# Reading the HicB antitoxin surface, one variant at a time

The target is a type II toxin-antitoxin system HicB family antitoxin from Bacteroidales.

Target sequence: MDRASKNVHFEGKWEGANKQVEVKLSLIIFEDSGSQVVYCPALDVYGYGVTEKEALDSFKVCLGEFLKYTLNKGTLHSEMAKMGWTIRKKKFTPPLFSKLLKINEDFSDIFNNHNFKKIDQNINIPILA

Starting binder: VSEDDNPLNSPAIPTLIKRPLRRKLPPETLERLSTPEGIDELAGSDDGIVRQAVHILNLARRRAQ

Co-folded model of the target and the binder:
Amino acid sequence: MDRASKNVHFEGKWEGANKQVEVKLSLIIFEDSGSQVVYCPALDVYGYGVTEKEALDSFKVCLGEFLKYTLNKGTLHSEMAKMGWTIRKKKFTPPLFSKLLKINEDFSDIFNNHNFKKIDQNINIPILA
Amino acid sequence: VSEDDNPLNSPAIPTLIKRPLRRKLPPETLERLSTPEGIDELAGSDDGIVRQAVHILNLARRRAQ
Repeated sequence: MDRASKNVHFEGKWEGANKQVEVKLSLIIFEDSGSQVVYCPALDVYGYGVTEKEALDSFKVCLGEFLKYTLNKGTLHSEMAKMGWTIRKKKFTPPLFSKLLKINEDFSDIFNNHNFKKIDQNINIPILA
Repeated sequence: VSEDDNPLNSPAIPTLIKRPLRRKLPPETLERLSTPEGIDELAGSDDGIVRQAVHILNLARRRAQ
């Protein structure tokens, strides 16, 4: 099966951004309270729904709102740094899973106590400065 | 009883989403989101964290209807 056909592409122009950086991020998918949940620990964004597709669509909405808002406020890089990213010039380095397990209680709980599926997605992150 | 009627406590919302939802918002905003009228008012908020919360709550409200 073609890997490109299985990747969920988060596309669109980020208004107010001069350019964007494509990064590959891990998403985790798990069941909680009768719903499917999609979570990106590197950005601390959730979505949910009855099905995995619905949960992913919900996640895209929440991801878009997070990125748009933090870009418009000029706080995107500071928020990412709080979540463990390293940002240097043109390079955005997400936190390792091992770091996320130490600093993110919600992710640690999921990783240790729930069955989950991991998928990797290419996500475009806007750059203003 | 009032905690059980709070949309933020809906059983349709995954347990692991409820905690970050509550942590990301100021208390006055959580109070407004505790009613359907407040959720509807905040749907047009300039704050993307608030709009995420409204989205989460509206998914749960649709399932209750």

Every structure and every binding outcome below was computed from models, not measured, so read each one as a prediction.

## Where the loop meets helix 1

The first variant carried P14S/R23H. The predicted outcome for binding was a large decline, so the starting design stayed the running best. P14 sits in the loop just before helix 1, where its ring rested against the target's D32, V37 and Y48. Serine, small and polar, made no lasting contact there. Further along helix 1, R23 had formed a salt bridge with the target's D106, and H23 only touched that residue. The binder also shifted on the target, and T15 lost its hydrogen bonds to D32 and S33. A likely reason is the loss of greasy contact at one position and of firm positive charge at the other, though the two were not separated.

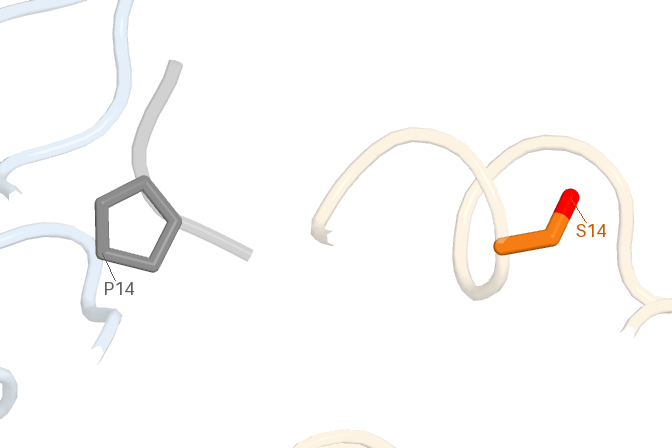
Close-up of P14S, with the old side chain in gray and the new one in orange, the old binder laid onto the new pose, and no target residue (these would be blue) close enough to be drawn. These views use one predicted model apiece and draw its polar contacts as dashes; some don't hold up in repeat predictions, and the text doesn't count them.

The next variant returned to the same loop with P14T/I17Y. What followed for binding was a large predicted impairment, and neither mutation was kept. In the running best, I17 on helix 1 was buried against the target's V37, Y46 and Y48, next to the patch covered by P14. With both residues changed, the model no longer settled on a trustworthy placement for the binder, so there are no new contacts to interpret. One plausible reading is that the bulkier, more polar tyrosine fits poorly where isoleucine had been.

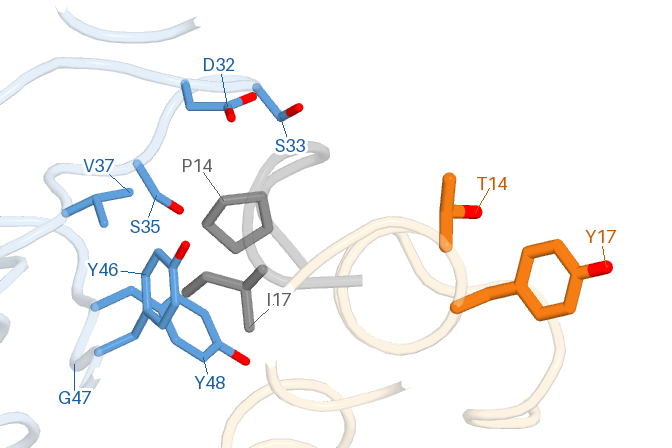
Close-up of P14T and I17Y laid onto the earlier design's pose, with the target's D32, S33, S35, V37, Y46, G47 and Y48.

## Along helix 4

Helix 4 took all the changes in R51V/H55Y/I56Y/R63V. Together they were predicted to be detrimental to binding the target, and the running best was unchanged. The two tyrosines did well on contacts: Y55 kept the hydrogen bond to the target's S58 and the contacts with V61 and C62, while Y56 held on to Y48 and reached Y46 and C62 as well. The arginines fared differently. R51 had paired with E65, and V51 only grazed it; R63 had covered V50, and V63 just brushed Y48. Losing the charge pair with E65 is the likeliest cost, since valine cannot replace it.

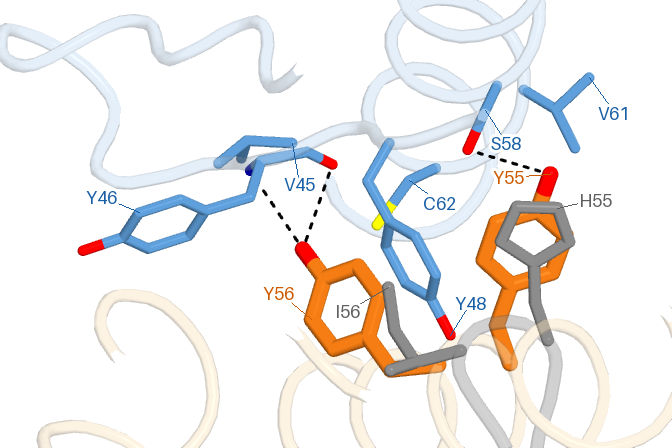
Close-up of H55Y and I56Y, with the target's V45, Y46, Y48, S58, V61 and C62.

Both helices changed in T15S/I17A/I49K/Q52S. Taken as a set, these mutations appeared to disfavor binding in the prediction, and none was carried forward. S15 reproduced the hydrogen bonds of T15 to D32 and S33. A17 still met Y46 but gave up V37 and Y48. On helix 4, I49 had rested on the target's Y69, while K49 found no stable partner; S52 kept C62 but let go of E65. The shared theme is lost nonpolar surface, which probably explains the decline, although the share owed to each mutation is unknown.

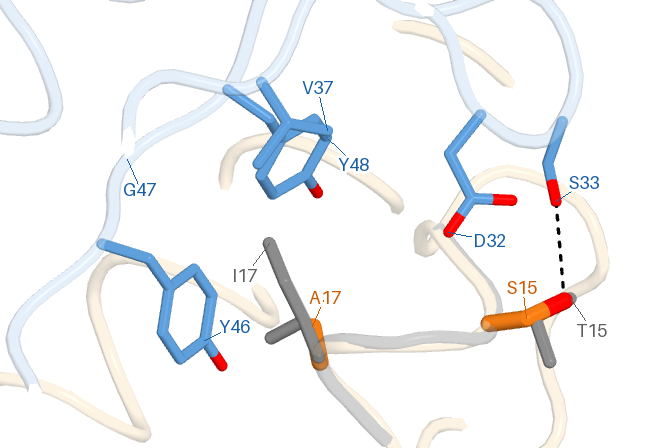
Close-up of I17A and T15S, with the target's D32, S33, V37, Y46, G47 and Y48.

## The outer face of helix 1

Variant P14G/P20W -> predicted affinity gain, and it became the running best, with both mutations carried forward. G14 gave up most of what P14 had, only skimming D32 and S33, and T15 lost its hydrogen bonds to S33. In exchange, W20 on helix 1 kept the contact with the target's Y46 and added a side-chain hydrogen bond to the backbone of D44. The backbone of A12 also began bonding to S35 and Y48. Tryptophan's broad aromatic surface suits a tyrosine neighbor, so W20 may well have outweighed the thinner contact at G14, but the pair was never split.

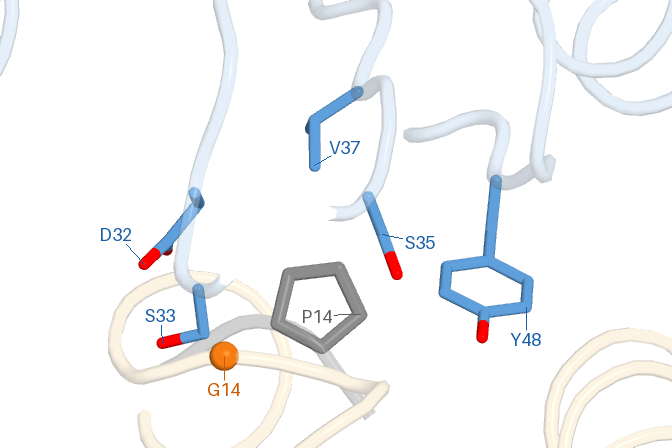
Close-up of P14G, with the target's D32, S33, S35, V37 and Y48.

From that new base came G14R/R23M/G48V. The call: much worse, by prediction, and the running best stood. R23 had been bridging two target acids, D44 and D106, and methionine has no charge to offer either. G14 and G48 had made only light contact, the first near D32 and S33, the second near E65 and Y69. The binder could not be placed with confidence, so the new side chains say little. The missing charge at R23 is a reasonable suspect, with the bulk added at both glycines another.

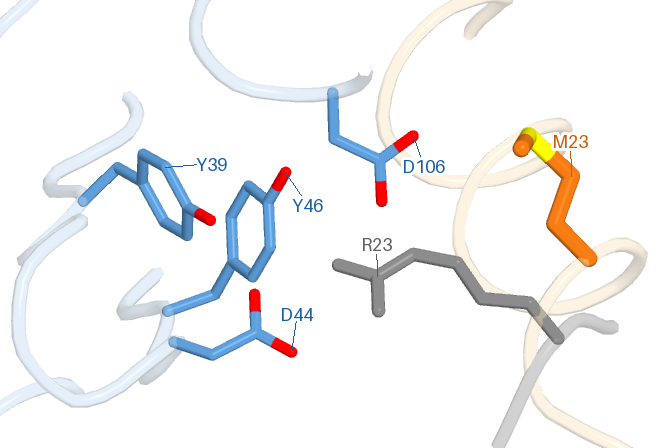
Close-up of R23M, with the target's Y39, D44, Y46 and D106.

The next change to the binder was L16D/R19K/K24I/Q52E. The predicted outcome for binding was a steep decline, and all four mutations were dropped. L16 had been tucked against the target's F30, Y46, D106 and I110, a greasy pocket with an acid at its edge. R19 had paired with D106 and D109, K24 with D44, and Q52 had covered C62. Again the model gave no dependable placement. The inference here is fairly simple: D16 and E52 add negative charge near an acidic surface, while I24 removes a positive one.

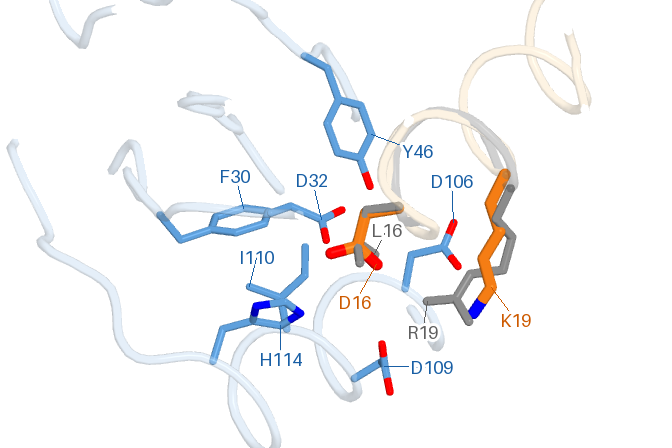
Close-up of L16D and R19K, with the target's F30, D32, Y46, D106, D109, I110 and H114.

## Both helices together

The binder was then changed by R23H/G48I/I49V/Q52N. What followed was a severe predicted impairment, leaving the running best in place. I48 did gain contact with the target's F66 and Y69, and N52 stayed on C62. But V49 lost its light touch on Y69, and H23 managed a hydrogen bond to D106 where R23 had bridged both D44 and D106. Around them, W20 lost its bond to the D44 backbone and R51 its contact with E65. Weaker charge pairing at position 23 probably matters more than the extra greasy contact at 48, though that remains a guess.

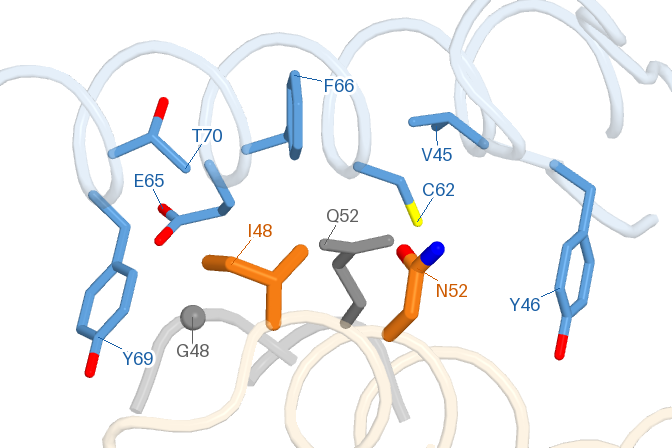
Close-up of Q52N and G48I, with the target's V45, Y46, C62, E65, F66, Y69 and T70.

Applied to the same running best, L16H/I17F/R19F/L59Q was predicted to be strongly detrimental to binding, and nothing was kept. The contacts look deceptively healthy. H16 still reached F30, Y46 and I110 and gained hydrogen bonds to D109 and H114; F17 kept Y46 and Y48 but lost V37; Q59 exchanged its greasy contact with Y48 for hydrogen bonds to Y48 and S58. The clear loss was at R19, whose salt bridges with D106 and D109 disappeared when phenylalanine took its place. That may be part of the story, but the contacts do not fully explain so large a drop.

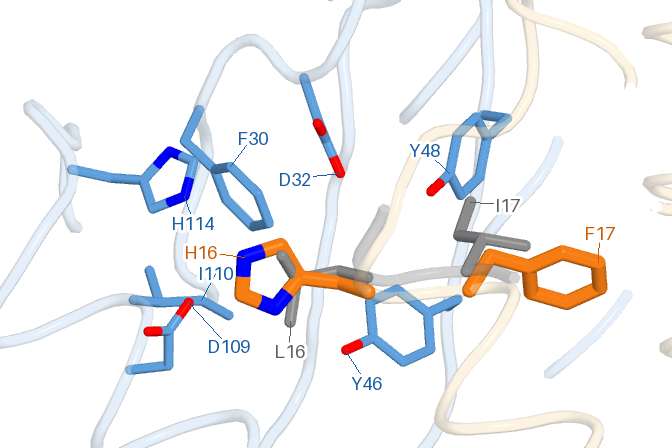
Close-up of L16H and I17F, with the target's F30, D32, Y46, Y48, D109, I110 and H114.

## The loop and the first turn of helix 1

Next came A12F/L16P/K24R. Together these mutations appeared to favor binding in the prediction, and all three joined the running best. F12 kept the backbone hydrogen bonds that A12 had made to S35 and Y48. P16 stayed against F30, Y46 and I110, picked up D32 and H114, and lost D106 along with its backbone bond to D32. R24 held the salt bridge with D44. Nearby, the backbone of G14 now bonded to D32 and S33, and I13 settled against Y48. A compact, nonpolar proline evidently suits this pocket in the model, but the gain belongs to the set.

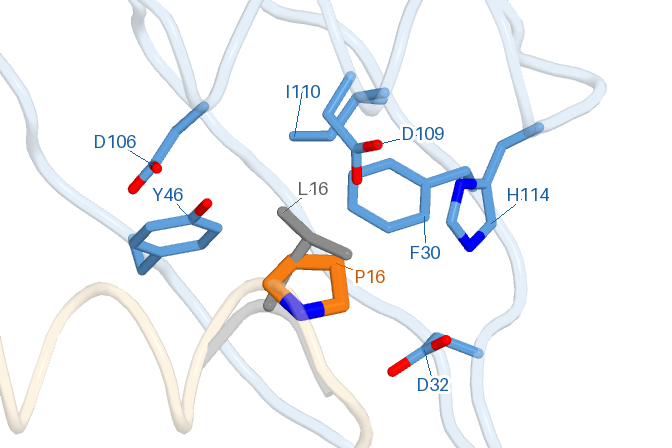
Close-up of L16P, with the target's F30, D32, Y46, D106, D109, I110 and H114.

Variant G14P/T15E -> predicted affinity parity, so the running best did not move. P14 regained the contacts with D32, V37 and Y48 seen in the starting design, and the backbone of E15 bonded to D32. The loop paid for it: G14 lost its backbone bonds to D32 and S33, F12 its bonds to S35 and Y48, and I13 its contact with Y48. On helix 4, the backbones of I56 and A60 gained bonds to Y48. The likeliest reading is an even trade of polar contacts for greasy ones.

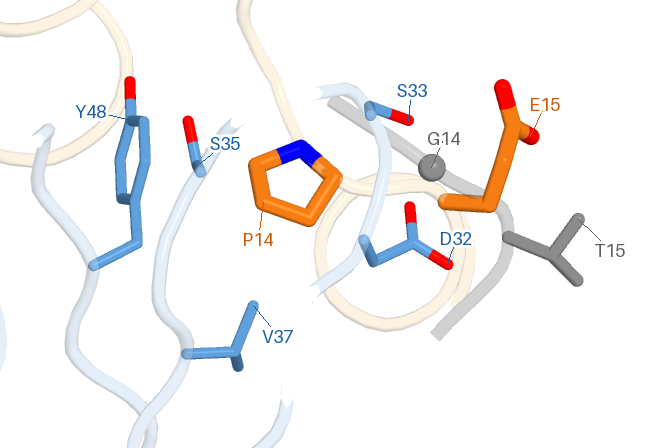
Close-up of G14P and T15E, with the target's D32, S33, S35, V37 and Y48.

P16L/W20H was tried on the unchanged running best. The call: far worse, as modelled, and both mutations were discarded. L16 regained D106 and added D109, but lost D32, Y46 and H114. H20 still met Y46 and touched D44, yet the hydrogen bond from W20 to the D44 backbone was gone, as were the backbone bonds of G14 to D32 and S33. Histidine offers a smaller aromatic surface than tryptophan, which probably hurt, though reverting P16 may have contributed.

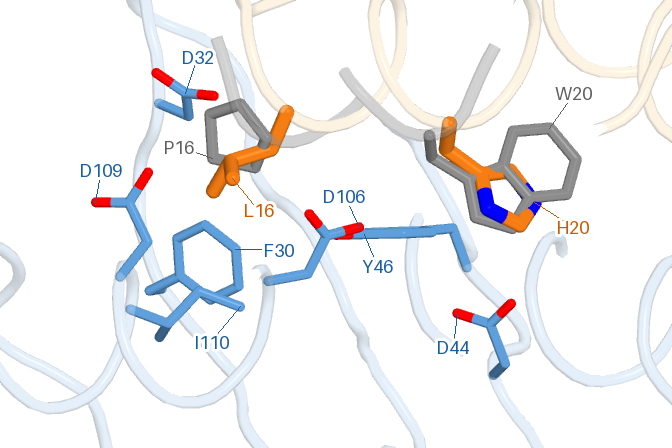
Close-up of P16L and W20H, with the target's F30, D32, D44, Y46, D106, D109 and I110.

The proline-glutamate pair then reappeared with a mutation on helix 3: G14P/T15E/L42A. The predicted outcome for binding was no clear change, and the running best remained. The contacts shifted just as they had for the pair alone. L42 had no lasting contact with the target, and neither did A42. Since adding L42A to the pair made no visible difference, the position looks like a bystander to binding.

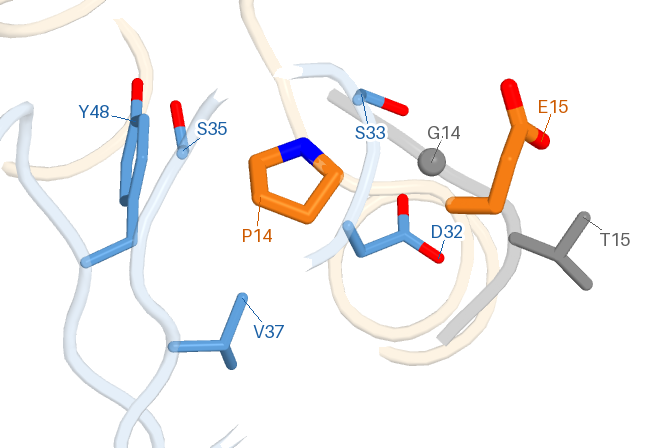
Close-up of G14P and T15E, with the target's D32, S33, S35, V37 and Y48, from the variant that also carried L42A.

A sister variant, G14P/T15E/S34A, placed its extra mutation on helix 2. What followed for binding was no net effect, by prediction, and nothing was carried forward. S34 lies away from the target, and A34 did too. The pair brought its familiar exchange of loop contacts, and S34A added nothing detectable to it.

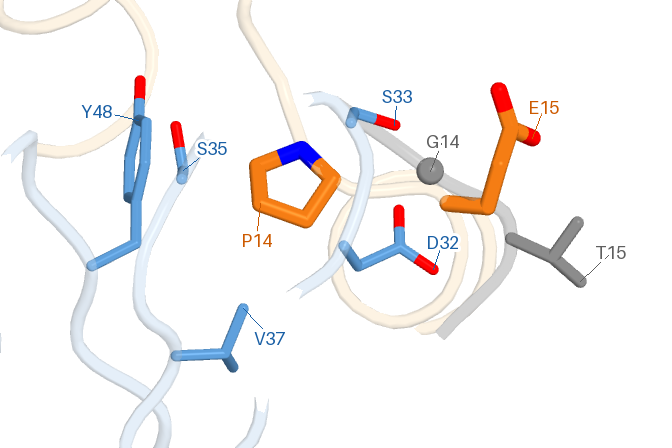
Close-up of G14P and T15E, with the target's D32, S33, S35, V37 and Y48, from the variant that also carried S34A.

## The acidic patch and the Y48 strand

Applied to the running best, R23H/R24M/I56N/A60K was predicted to be severely detrimental to binding the target, and it was set aside. H23 lost the salt bridges to D44 and D106, and M24 left D44 for Y69. On helix 4, N56 kept Y48 but not C62, and K60 lost the contact A60 had made with Y48. The whole binder moved, bringing its D47 close to the target's E65, a clash of like charges. Stripping positive charge from helix 1 beside an acidic patch is the most natural explanation.

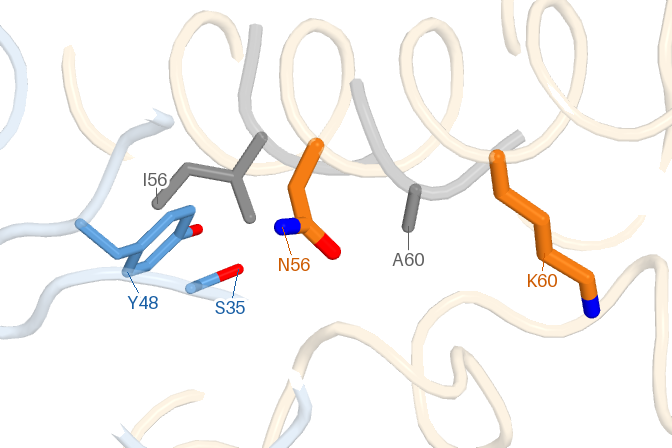
Close-up of I56N and A60K, the old binder laid onto the new pose, with the target's S35 and Y48.

R19Q/R24K/D46Y/D47R also changed charges, on helix 1 and in the loop before helix 4. Taken together, these mutations appeared binding-neutral in the prediction, and the running best held. Q19 lost the salt bridges R19 had made with E105 and D106, while K24 kept the one with D44. In the loop, Y46 gained a firm contact with Y69, and R47 stayed against the same residue. The new aromatic contact may have offset the charge lost at 19.

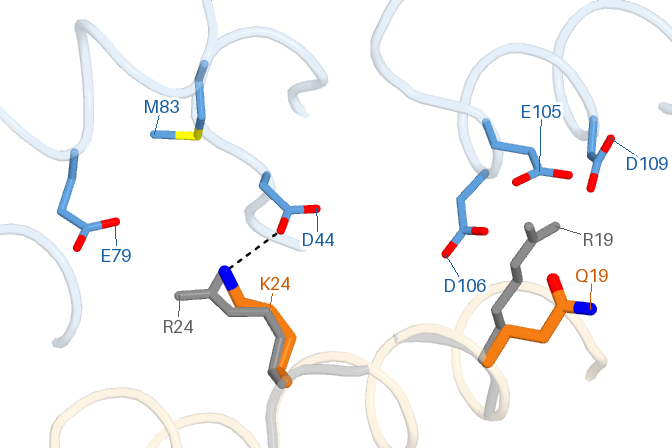
Close-up of R19Q and R24K, with the target's D44, E79, M83, E105, D106 and D109.

## From the loop across to Y69

The next variant was P11M/G14P/T15E/I49P. Its predicted affinity showed a gain, and it became the running best with all four mutations in place. P14 and E15 behaved as before. M11 only skimmed S33, as P11 had. At the start of helix 4, P49 pressed against Y69, which I49 had hardly met, and D47 gained a hydrogen bond to that tyrosine. W20 spread onto V45 and C62. Because G14P/T15E had looked neutral without them, the improvement seems to depend on P11M, I49P or both; the contacts at Y69 hint at I49P, without proving it.

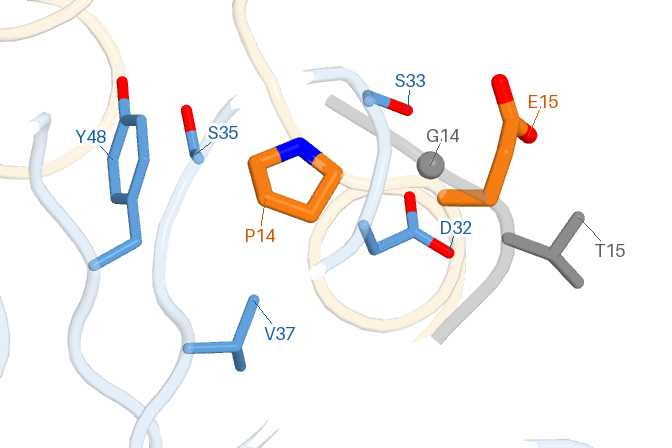
Close-up of G14P and T15E, with the target's D32, S33, S35, V37 and Y48, from the variant that also carried P11M and I49P.

I13Q/R19P/D47Y/R51K was built on that design. The call: much worse in the prediction, so none of it was kept. Before the change, R19 paired with D109, D47 bonded to Y69, R51 paired with E65, and I13 lightly touched S33 and Y48. Afterwards the model offered no reliable placement. R51K preserves charge, so the more suspicious changes are R19P, which removes a charge and puts a helix-disrupting proline within helix 1, and D47Y, but the set cannot be untangled.

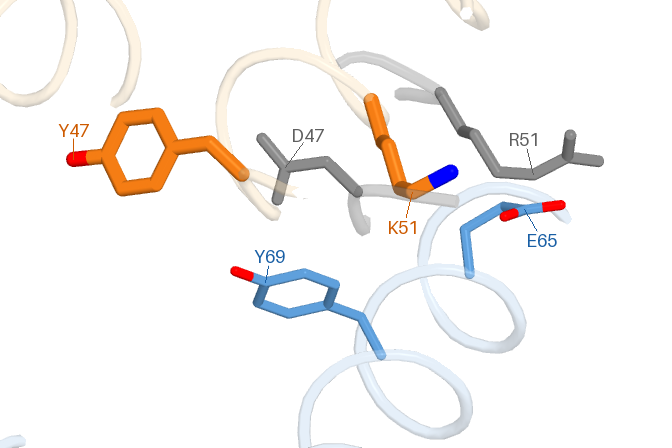
Close-up of R51K and D47Y, with the target's E65 and Y69.

Then came M11E/F12M/R23P/I56L. The predicted outcome for binding was a decline, and the running best was retained. E11 and M12 made the same faint contacts as their predecessors, and L56 kept Y48 while adding C62. P23, however, had no hold on D44 or D106. R24 took over both salt bridges and W20 bonded to D44, but W20 lost V45 and C62, and R19 lost D109. Removing the charge at 23 is the probable cause.

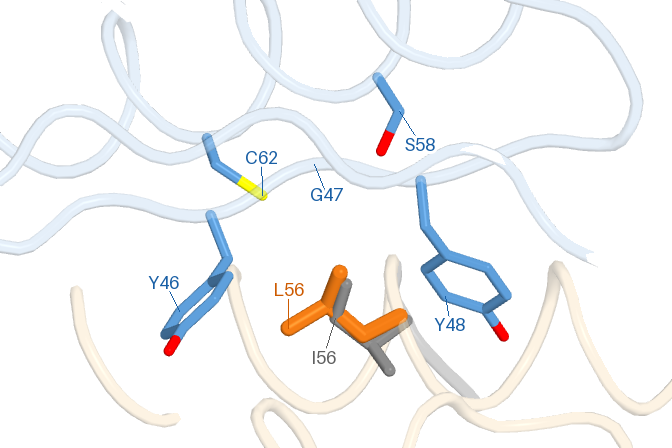
Close-up of I56L, with the target's Y46, G47, Y48, S58 and C62.

The overall best is therefore the P11M/G14P/T15E/I49P variant, which also carries A12F, L16P, P20W and K24R from earlier rounds. Position 14 is back to the proline it began with. Its predicted binding is far better than the starting design's.

Final binder: VSEDDNPLNSMFIPEPIKRWLRRRLPPETLERLSTPEGIDELAGSDDGPVRQAVHILNLARRRAQ

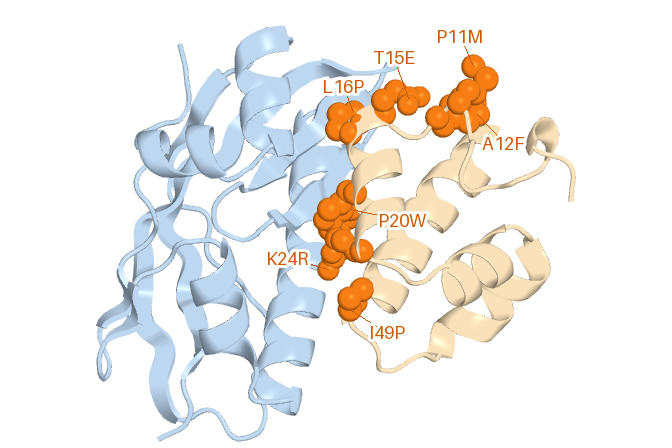
The whole final complex, with the target in pale blue, the binder in pale orange, and the side chains that differ from the start as orange spheres.

## What this target wants from a binder

The predictions favor positive charge on helix 1, facing the target's D44, D106 and D109. R23 is the steadiest case: histidine, methionine and proline there all appeared only in losing variants. At 24, lysine and arginine both served, while isoleucine and methionine came with large declines. R19 is less certain, since glutamine was tolerated in one combination.

Between those charges, the models favor compact nonpolar or aromatic groups: proline at 16 against F30 and Y46, isoleucine at 17 against Y46 and Y48, and tryptophan at 20 beside Y46 and D44. At 14, proline fits and glycine is tolerated; serine, threonine and arginine appeared only in variants that lost.

On helix 4, the predictions favor keeping R51 for E65, Q52 and H55 around S58 and C62, and I56, L59 and A60 along Y48. Proline at 49 is promising against Y69, whereas lysine and valine there came with declines. What to avoid, on this evidence, is negative charge near the acidic patch, lost arginines on helix 1, and polar or charged replacements along the Y46 and Y48 strand. Most of these mutations traveled in groups, so each lesson is a lead to test, one position at a time.